A histidine, set in a short loop just after an arginine and an aspartate, is the most distinctive residue of this site on the zinc chelation protein SecC from Alteromonas. The neighbouring strands carry a mixture of nonpolar, polar and charged side chains.

Target sequence: MTCYCGSKRTFAECCGPVIQCDTAKSPEQLMRSRYSAYCVEDYDYILNTYAHSPRASLSVLQLRESAANTQWLGLRIVATRDHLVTFAAYFKETNTLKCLQETSLFVIENNKWRYLRGDIAHLGTAKLSRNDSCFCGSGNKFKKCCLAKI

Starting minibinder, 93 residues: KKKLRRFLDFKPLYKTIYDENGKVKYGIYVAQYEDEDDDDDGEQPYALYIFKYDDGNSTVVADIDLKFNTTDPEEVFANAKKIADEIIEKLEQ

The predicted pose of the binder on its target:
């Protein structure tokens, strides 16, 4: 079983150690690990990997409650450059396939990568056609892959 | 209330500034974005980021919207660098 973040490695080989040891080596690795942490409901890791400034206004309870009705389905990394990652995250809310498209900005605090903030390009109904490449990264068409599983 | 920026394809221009000990002090880059509301004057929107590095930390010291009449990467960088150098000079005062 591949990691929640859509890499070709298992969770134990990919995001698991990063979450356990707080060892992300790049903005992309931190983004992937935070997505996987949402999938396994490790909100302490989510909170602790915010940069100091935004973290001061957050709590584990707030993070848990904000994600309570979200079923995460997949992550696609669109682009990475230095301190920036653009991604699309797909999730189910009620009976609707939704997508969050964001460019996230990361900084280094005490030699650790931290999430600072994001610019949201889209949040709502997913704009994914049946013949598009699936968001799981398999290379299969959506209709023959994850569409049947949602 | 910051304008929503849609970075669909990164074309960052990056320059590193070093301190007297050869350590990274500032990072400067420019990311092109799309402005769905403004296409009438031929100017293209960019975001200028300046990061300051200090003993295992990086801080965003500038996050500025810019517009240029050019898409030539060398011209964009030269223009953005002039602005960044002025900002850095003021920060060093």
């Amino acid at each position: 079983m591949t990691c929640y973040c859509g890499s070709k490695r298992t969770f134990a080989e990919c995001c698991g150690p990063v979450i356990q040891c707080d060892t992300a080596k790049s903005p992309e690795q931190l983004m992937r690990s935070r997505y996987s942490a949402y999938c396994v409901e490790d909100y302490d890791y989510i909170l602790n990997t915010y940069a100091h400034s935004p973290r001061a206004s957050l709590s584990v309870l707030q993070l848990r409650e904000s994600a309570a009705n979200t079923q995460w389905l997949g992550l696609r990394i669109v682009a990475t450059r230095d301190h920036l990652v653009t991604f699309a995250a797909y999730f189910k809310e009620t009976n609707t396939l939704k997508c969050l498209q964001e460019t996230s900005l990361f900084v280094i605090e005490n030699n650790k990568w931290r999430y600072l903030r994001g610019d949201i390009a889209h949040l709502g109904t997913a704009k994914l056609s049946r013949n598009d490449s699936c968001f799981c990264g398999s290379g299969n068409k959506f209709k023959k892959c994850c569409l049947a599983k949602i | 209330k910051k304008k929503l920026r849609r970075f669909l394809d990164f074309k960052p221009l990056y320059k590193t500034i070093y301190d007297e000990n050869g350590k990274v002090k500032y990072g400067i880059y420019v990311a092109q974005y799309e402005d769905e509301d403004d296409d009438d004057d031929g100017e293209q929107p960019y975001a200028l980021y300046i990061f300051k590095y200090d003993d295992g930390n990086s801080t965003v010291v500038a996050d500025i919207d810019l517009k240029f009449n050019t898409t030539d990467p060398e011209e964009v960088f030269a223009n953005a660098k002039k602005i960044a150098d002025e900002i850095i000079e003021k920060l060093e005062q």

That histidine is target H83. Every mutation is in the binder, and residues belong to the binder unless marked as the target's. All structures and effects described here come from computer prediction of the complex, and none is measured. The starting design has no reliably predicted position on the target.

## Step 1: Positions 6, 51 and 69

What happens with R to K at position 6, F to L at position 51 and N to D at position 69?

Result: The variant scores below the starting design and is dropped. Neither is placed with confidence, so contacts cannot explain the difference.

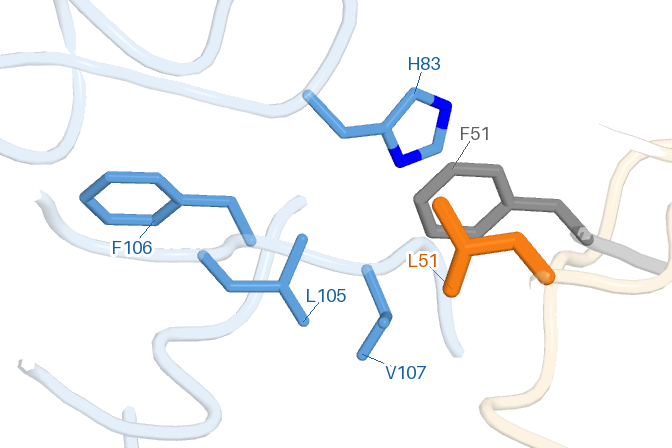
F to L at position 51 with target H83, L105, F106 and V107; in close-ups the old side chain is gray, the new one orange and target residues blue. In every panel, a dashed line is a polar contact in that particular model; the description keeps to bonds found in a majority of the models.

## Step 2: Positions 4, 10 and 60

What follows from L to I at position 4, F to Y at position 10 and V to L at position 60?

Result: The combination is predicted to be about neutral, and the starting design stays. A definite binding mode does appear: I4 rests on target A121, Y10 has a backbone hydrogen bond with target R81, and L60 lies against target L105 and L116.

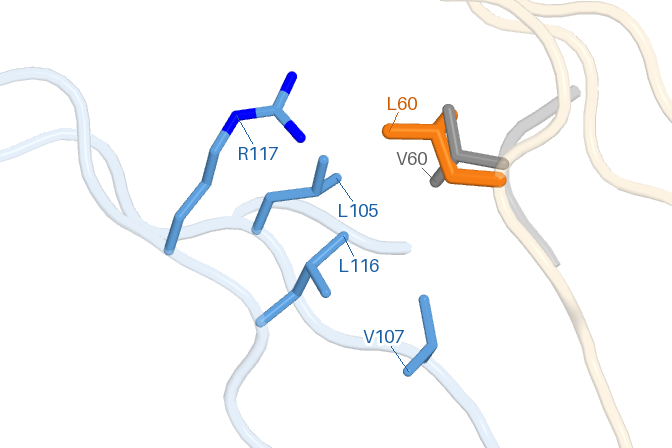
V to L at position 60, with target L105, V107, L116 and R117.

## Step 3: Positions 4, 10 and 51

How does the design fare with L to E at position 4, F to Y at position 10 and F to V at position 51?

Result: Predicted affinity is lower, so the mutations are discarded. There is no dependable interface from which to infer a cause.

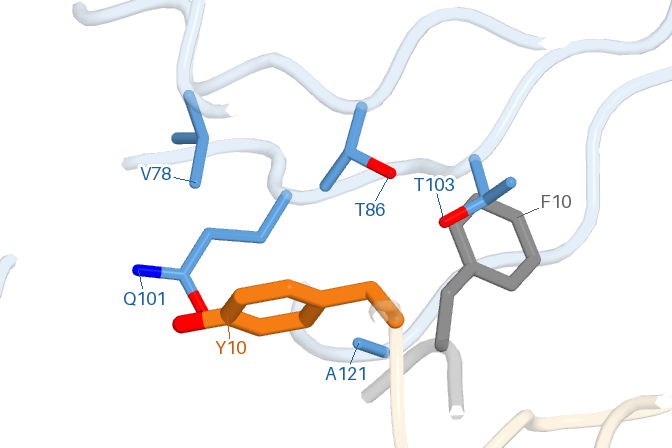
F to Y at position 10, with the old binder overlaid on the new pose and target V78, T86 and T103.

## Step 4: Positions 12, 51 and 58

What is the effect of P to Q at position 12, F to M at position 51 and S to L at position 58?

Result: The set is predicted to be deleterious, leaving the starting design in place. Placement remains uncertain. Every variant lacking F51 has lost ground, which hints that the ring matters, but each carries other mutations too.

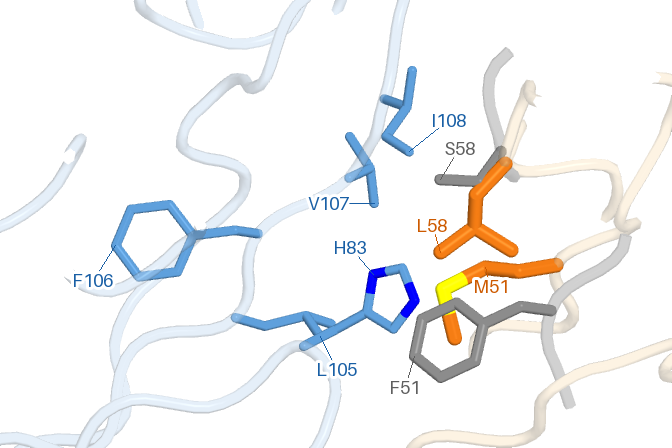
S to L at position 58 and F to M at position 51, with target H83, L105 and I108.

## Step 5: Positions 2, 47 and 60

Where do K to R at position 2, A to L at position 47 and V to L at position 60 leave the design?

Result: It scores above the start and becomes the best design so far. In a now well-defined complex, L60 sits against target L116, R2 grazes target D119 and I120, and L47 makes no lasting target contact. Leucine plausibly reaches the nonpolar surface better than valine, but the same mutation appears in neutral step 2, so it cannot take sole credit.

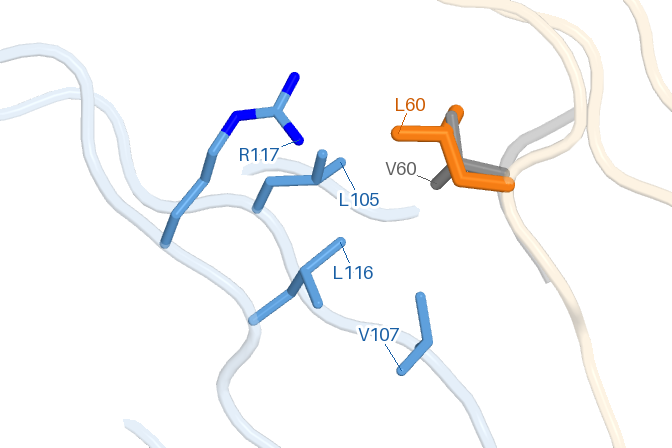
V to L at position 60, beside target L105, V107, L116 and R117.

## Step 6: Positions 1, 2 and 10

What do K to Y at position 1, R to A at position 2 and F to L at position 10 do?

Result: They are predicted to be deleterious and are not kept. The binder loses its settled placement. Beforehand, K1 has no stable contact and R2 and F10 only brush the target, so their contacts explain little.

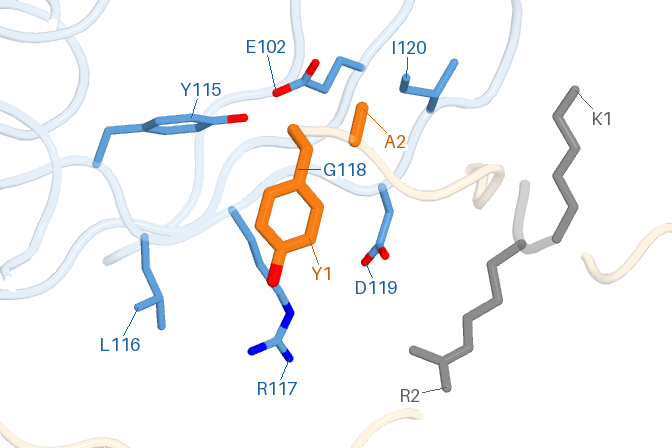
R to A at position 2 and K to Y at position 1, overlaid on the earlier pose, with target R117, D119 and I120.

## Step 7: Positions 29 and 45

How does the prediction respond to Y to E at position 29 and P to K at position 45?

Result: Predicted affinity is higher, and both mutations carry forward. Y29 lies against target D82 and H83, whereas E29 hydrogen bonds to the side chain and backbone of target H83. These bonds may outweigh repulsion from the nearby negative charge of target D82. K45, like P45, has no steady target contact, though an effect through the fold is possible.

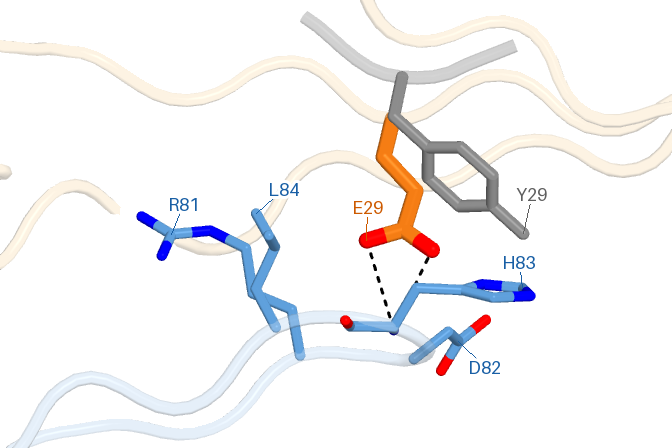
Y to E at position 29, with target R81, D82, H83 and L84.

## Step 8: Positions 5, 10 and 57

What comes of R to I at position 5, F to Y at position 10 and N to S at position 57?

Result: The trio is predicted to be beneficial and joins the best design so far. I5 gives up the salt bridge from R5 to target D119 and the backbone hydrogen bonds to target I120 and A121. S57 loses a hydrogen bond to the backbone of target N110, and Y10, like F10, only skims target R81.

The binder also shifts, bringing L4 onto target T86 and F7 onto target A79 and T80. This new packing may repay the lost bonds, although no single mutation is isolated.

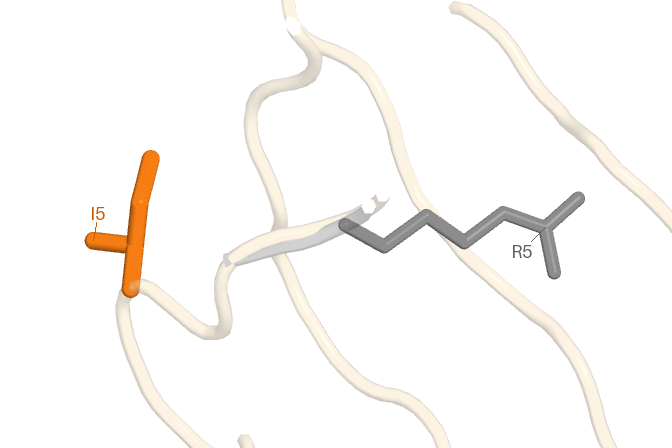
R to I at position 5, with the old binder overlaid on the new pose and no target residue near enough to draw.

## Step 9: Positions 49, 53 and 56

What happens with Y to L at position 49, Y to S at position 53 and G to S at position 56?

Result: The variant scores far below the best design so far and is set aside. L49 still meets target L84, and S56 retains the backbone bonds to target N110 and N111. However, S53 loses the contact that Y53 makes with target H83, and the salt bridge from D9 to target R81 disappears. Removing the ring beside the histidine is one plausible cause.

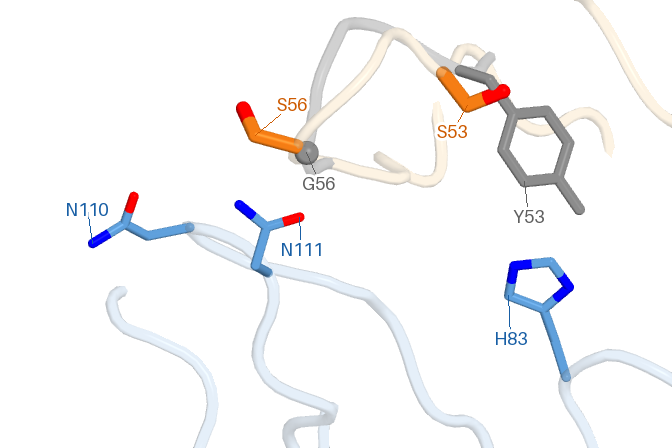
G to S at position 56 and Y to S at position 53, with target H83, N110 and N111.

## Step 10: Positions 4, 7 and 29

How do L to G at position 4, F to H at position 7 and E to D at position 29 fare?

Result: Predicted affinity is much lower, and none is kept. G4 loses the contact with target T86. H7 retains packing with target R81 and L84 but loses target A79, T80 and T103. D29 forms a salt bridge with target R81 while D9 loses its own, and the shorter acid no longer bonds to target H83. Any of these losses could contribute.

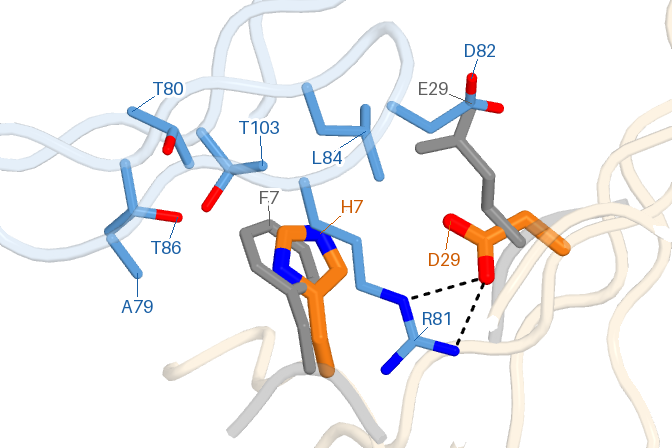
F to H at position 7 and E to D at position 29, with target A79, R81, D82 and L84.

## Step 11: Positions 9, 10 and 49

What is the effect of D to E at position 9, Y to A at position 10 and Y to I at position 49?

Result: The set is predicted to be strongly deleterious and is rejected. E9 keeps the charge of D9 but loses its salt bridge to target R81, suggesting that geometry matters. A10 loses a glancing contact with the same arginine. I49 touches target L105 as well as L84, without rescuing the variant.

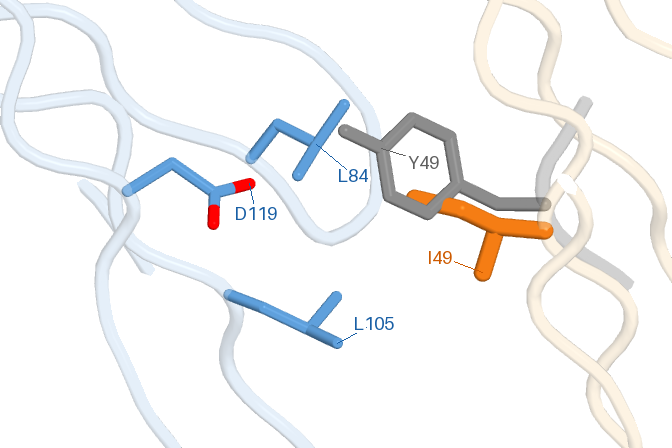
Y to I at position 49, with target L84, L105 and D119.

## Step 12: Positions 7 and 10

What follows from F to Q at position 7 and Y to M at position 10?

Result: This pair scores far below the best design so far, which stands. Like H7, Q7 loses target A79, T80 and T103, and the D9 salt bridge goes again, although M10 gains a backbone hydrogen bond with target R81. Steps 10 and 12 together suggest that position 7 needs a broad nonpolar ring.

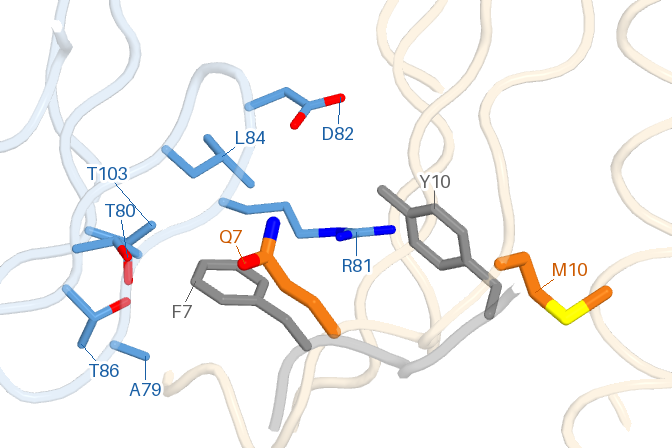
F to Q at position 7 and Y to M at position 10, with target A79, T80, R81 and L84.

## Step 13: Position 60

What does L to F at position 60 do alone?

Result: It is predicted to be beneficial and carries forward. F60 keeps the leucine's contacts with target L105 and L116 and also reaches target R117. The larger, flat side chain probably covers this patch more fully.

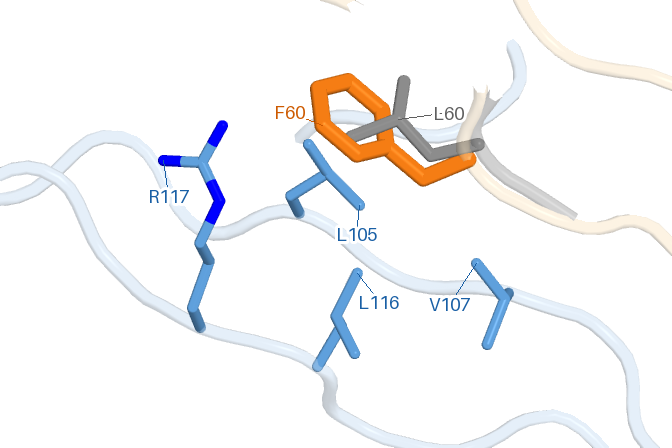
L to F at position 60, with target L105, V107, L116 and R117.

## Step 14: Position 8

How does the design respond to L to E at position 8?

Result: Predicted affinity is far lower, so L8 stays. Both side chains only graze the target near its R81, which hardly explains so large an effect. Elsewhere, packing is lost between L4 and target T86, D9 and target R81, and F60 and target R117. The new charge may disturb how the binder sits.

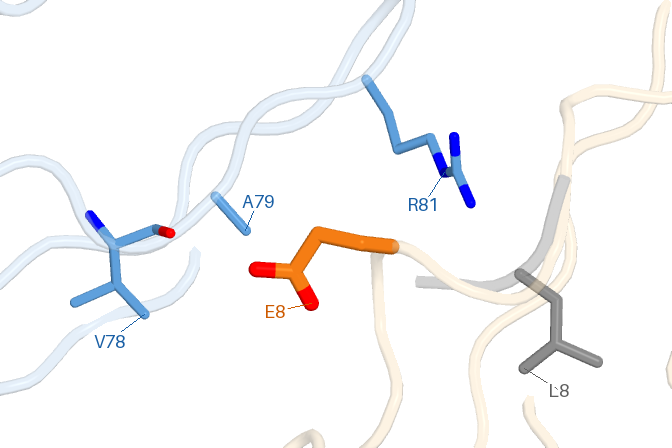
L to E at position 8, with the old binder overlaid on the new pose and target V78, A79 and R81.

## Step 15: Positions 4, 49 and 60

What comes of L to R at position 4, Y to H at position 49 and F to Y at position 60?

Result: The variant scores far below the best design so far and is dropped. It can no longer be placed reliably. Previously, L4 meets target T86, Y49 covers target L84 and L105, and F60 covers target L105, L116 and R117. Each replacement is more polar, which probably suits this packing poorly, but their effects cannot be separated.

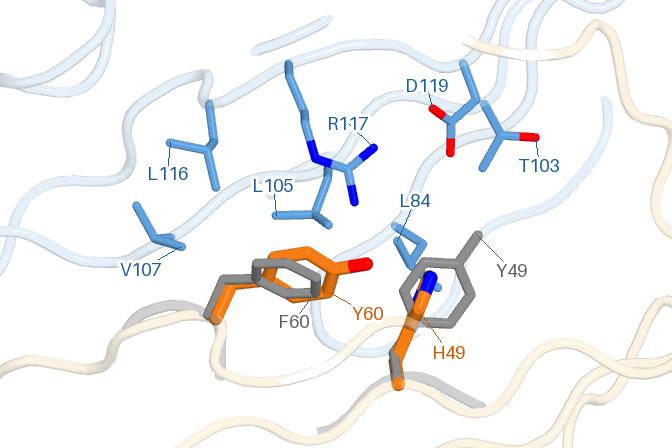
F to Y at position 60 and Y to H at position 49, overlaid on the earlier pose, with target L84, L105, L116 and R117.

## Step 16: Position 60

What is the effect of F to A at position 60?

Result: The mutation is predicted to be strongly deleterious, and F60 stays. Alanine only brushes target L105, V107 and L116, and D9 loses its packing against target R81. A methyl group appears too small to replace the ring.

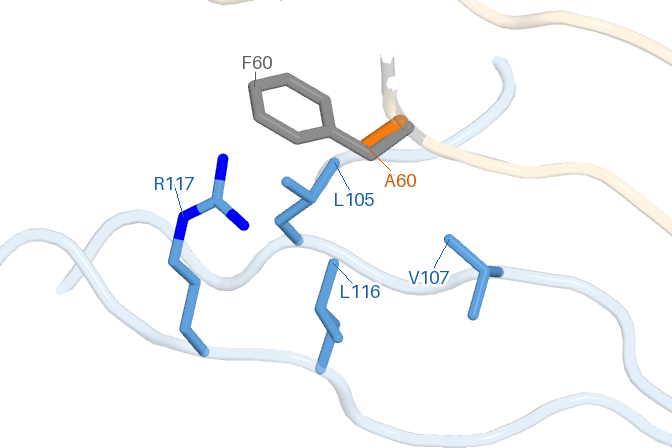
F to A at position 60, with target L105, V107, L116 and R117.

## What the predictions favor

The best design overall comes from step 13 and scores far above the start, with a confidently predicted interface. Its new residues are R2, I5, Y10, E29, K45, L47, S57 and F60.

Final sequence: KRKLIRFLDYKPLYKTIYDENGKVKYGIEVAQYEDEDDDDDGEQKYLLYIFKYDDGSSTFVADIDLKFNTTDPEEVFANAKKIADEIIEKLEQ

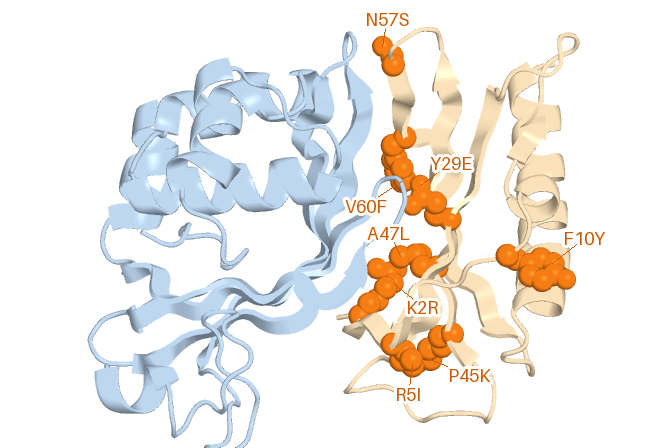
The final complex, with the target pale blue, the binder pale orange and side chains that differ from the start as orange spheres.

The predictions favor aromatic side chains over the target's strands. The clearest case is F60 on target L105, L116 and R117, supported by single mutations. Combined mutations also point to F7 across target A79, T80, R81, L84 and T103, Y49 on target L84 and L105, F51 and Y53 around target H83, and nonpolar L4 on target T86.

Around this packing, the favored design places glutamate at position 29 to hydrogen bond with target H83, and D9 and D63 to form salt bridges with target R81 and R117, respectively. G56 and S58 pair with the backbone at target N111 and I108, and S58 also hydrogen bonds to target H83.

The predictions argue against alanine at position 60 and glutamate at position 8. With less certainty, they also disfavor smaller or more polar replacements for the interface rings and L4, and swapping aspartate and glutamate at positions 9 and 29.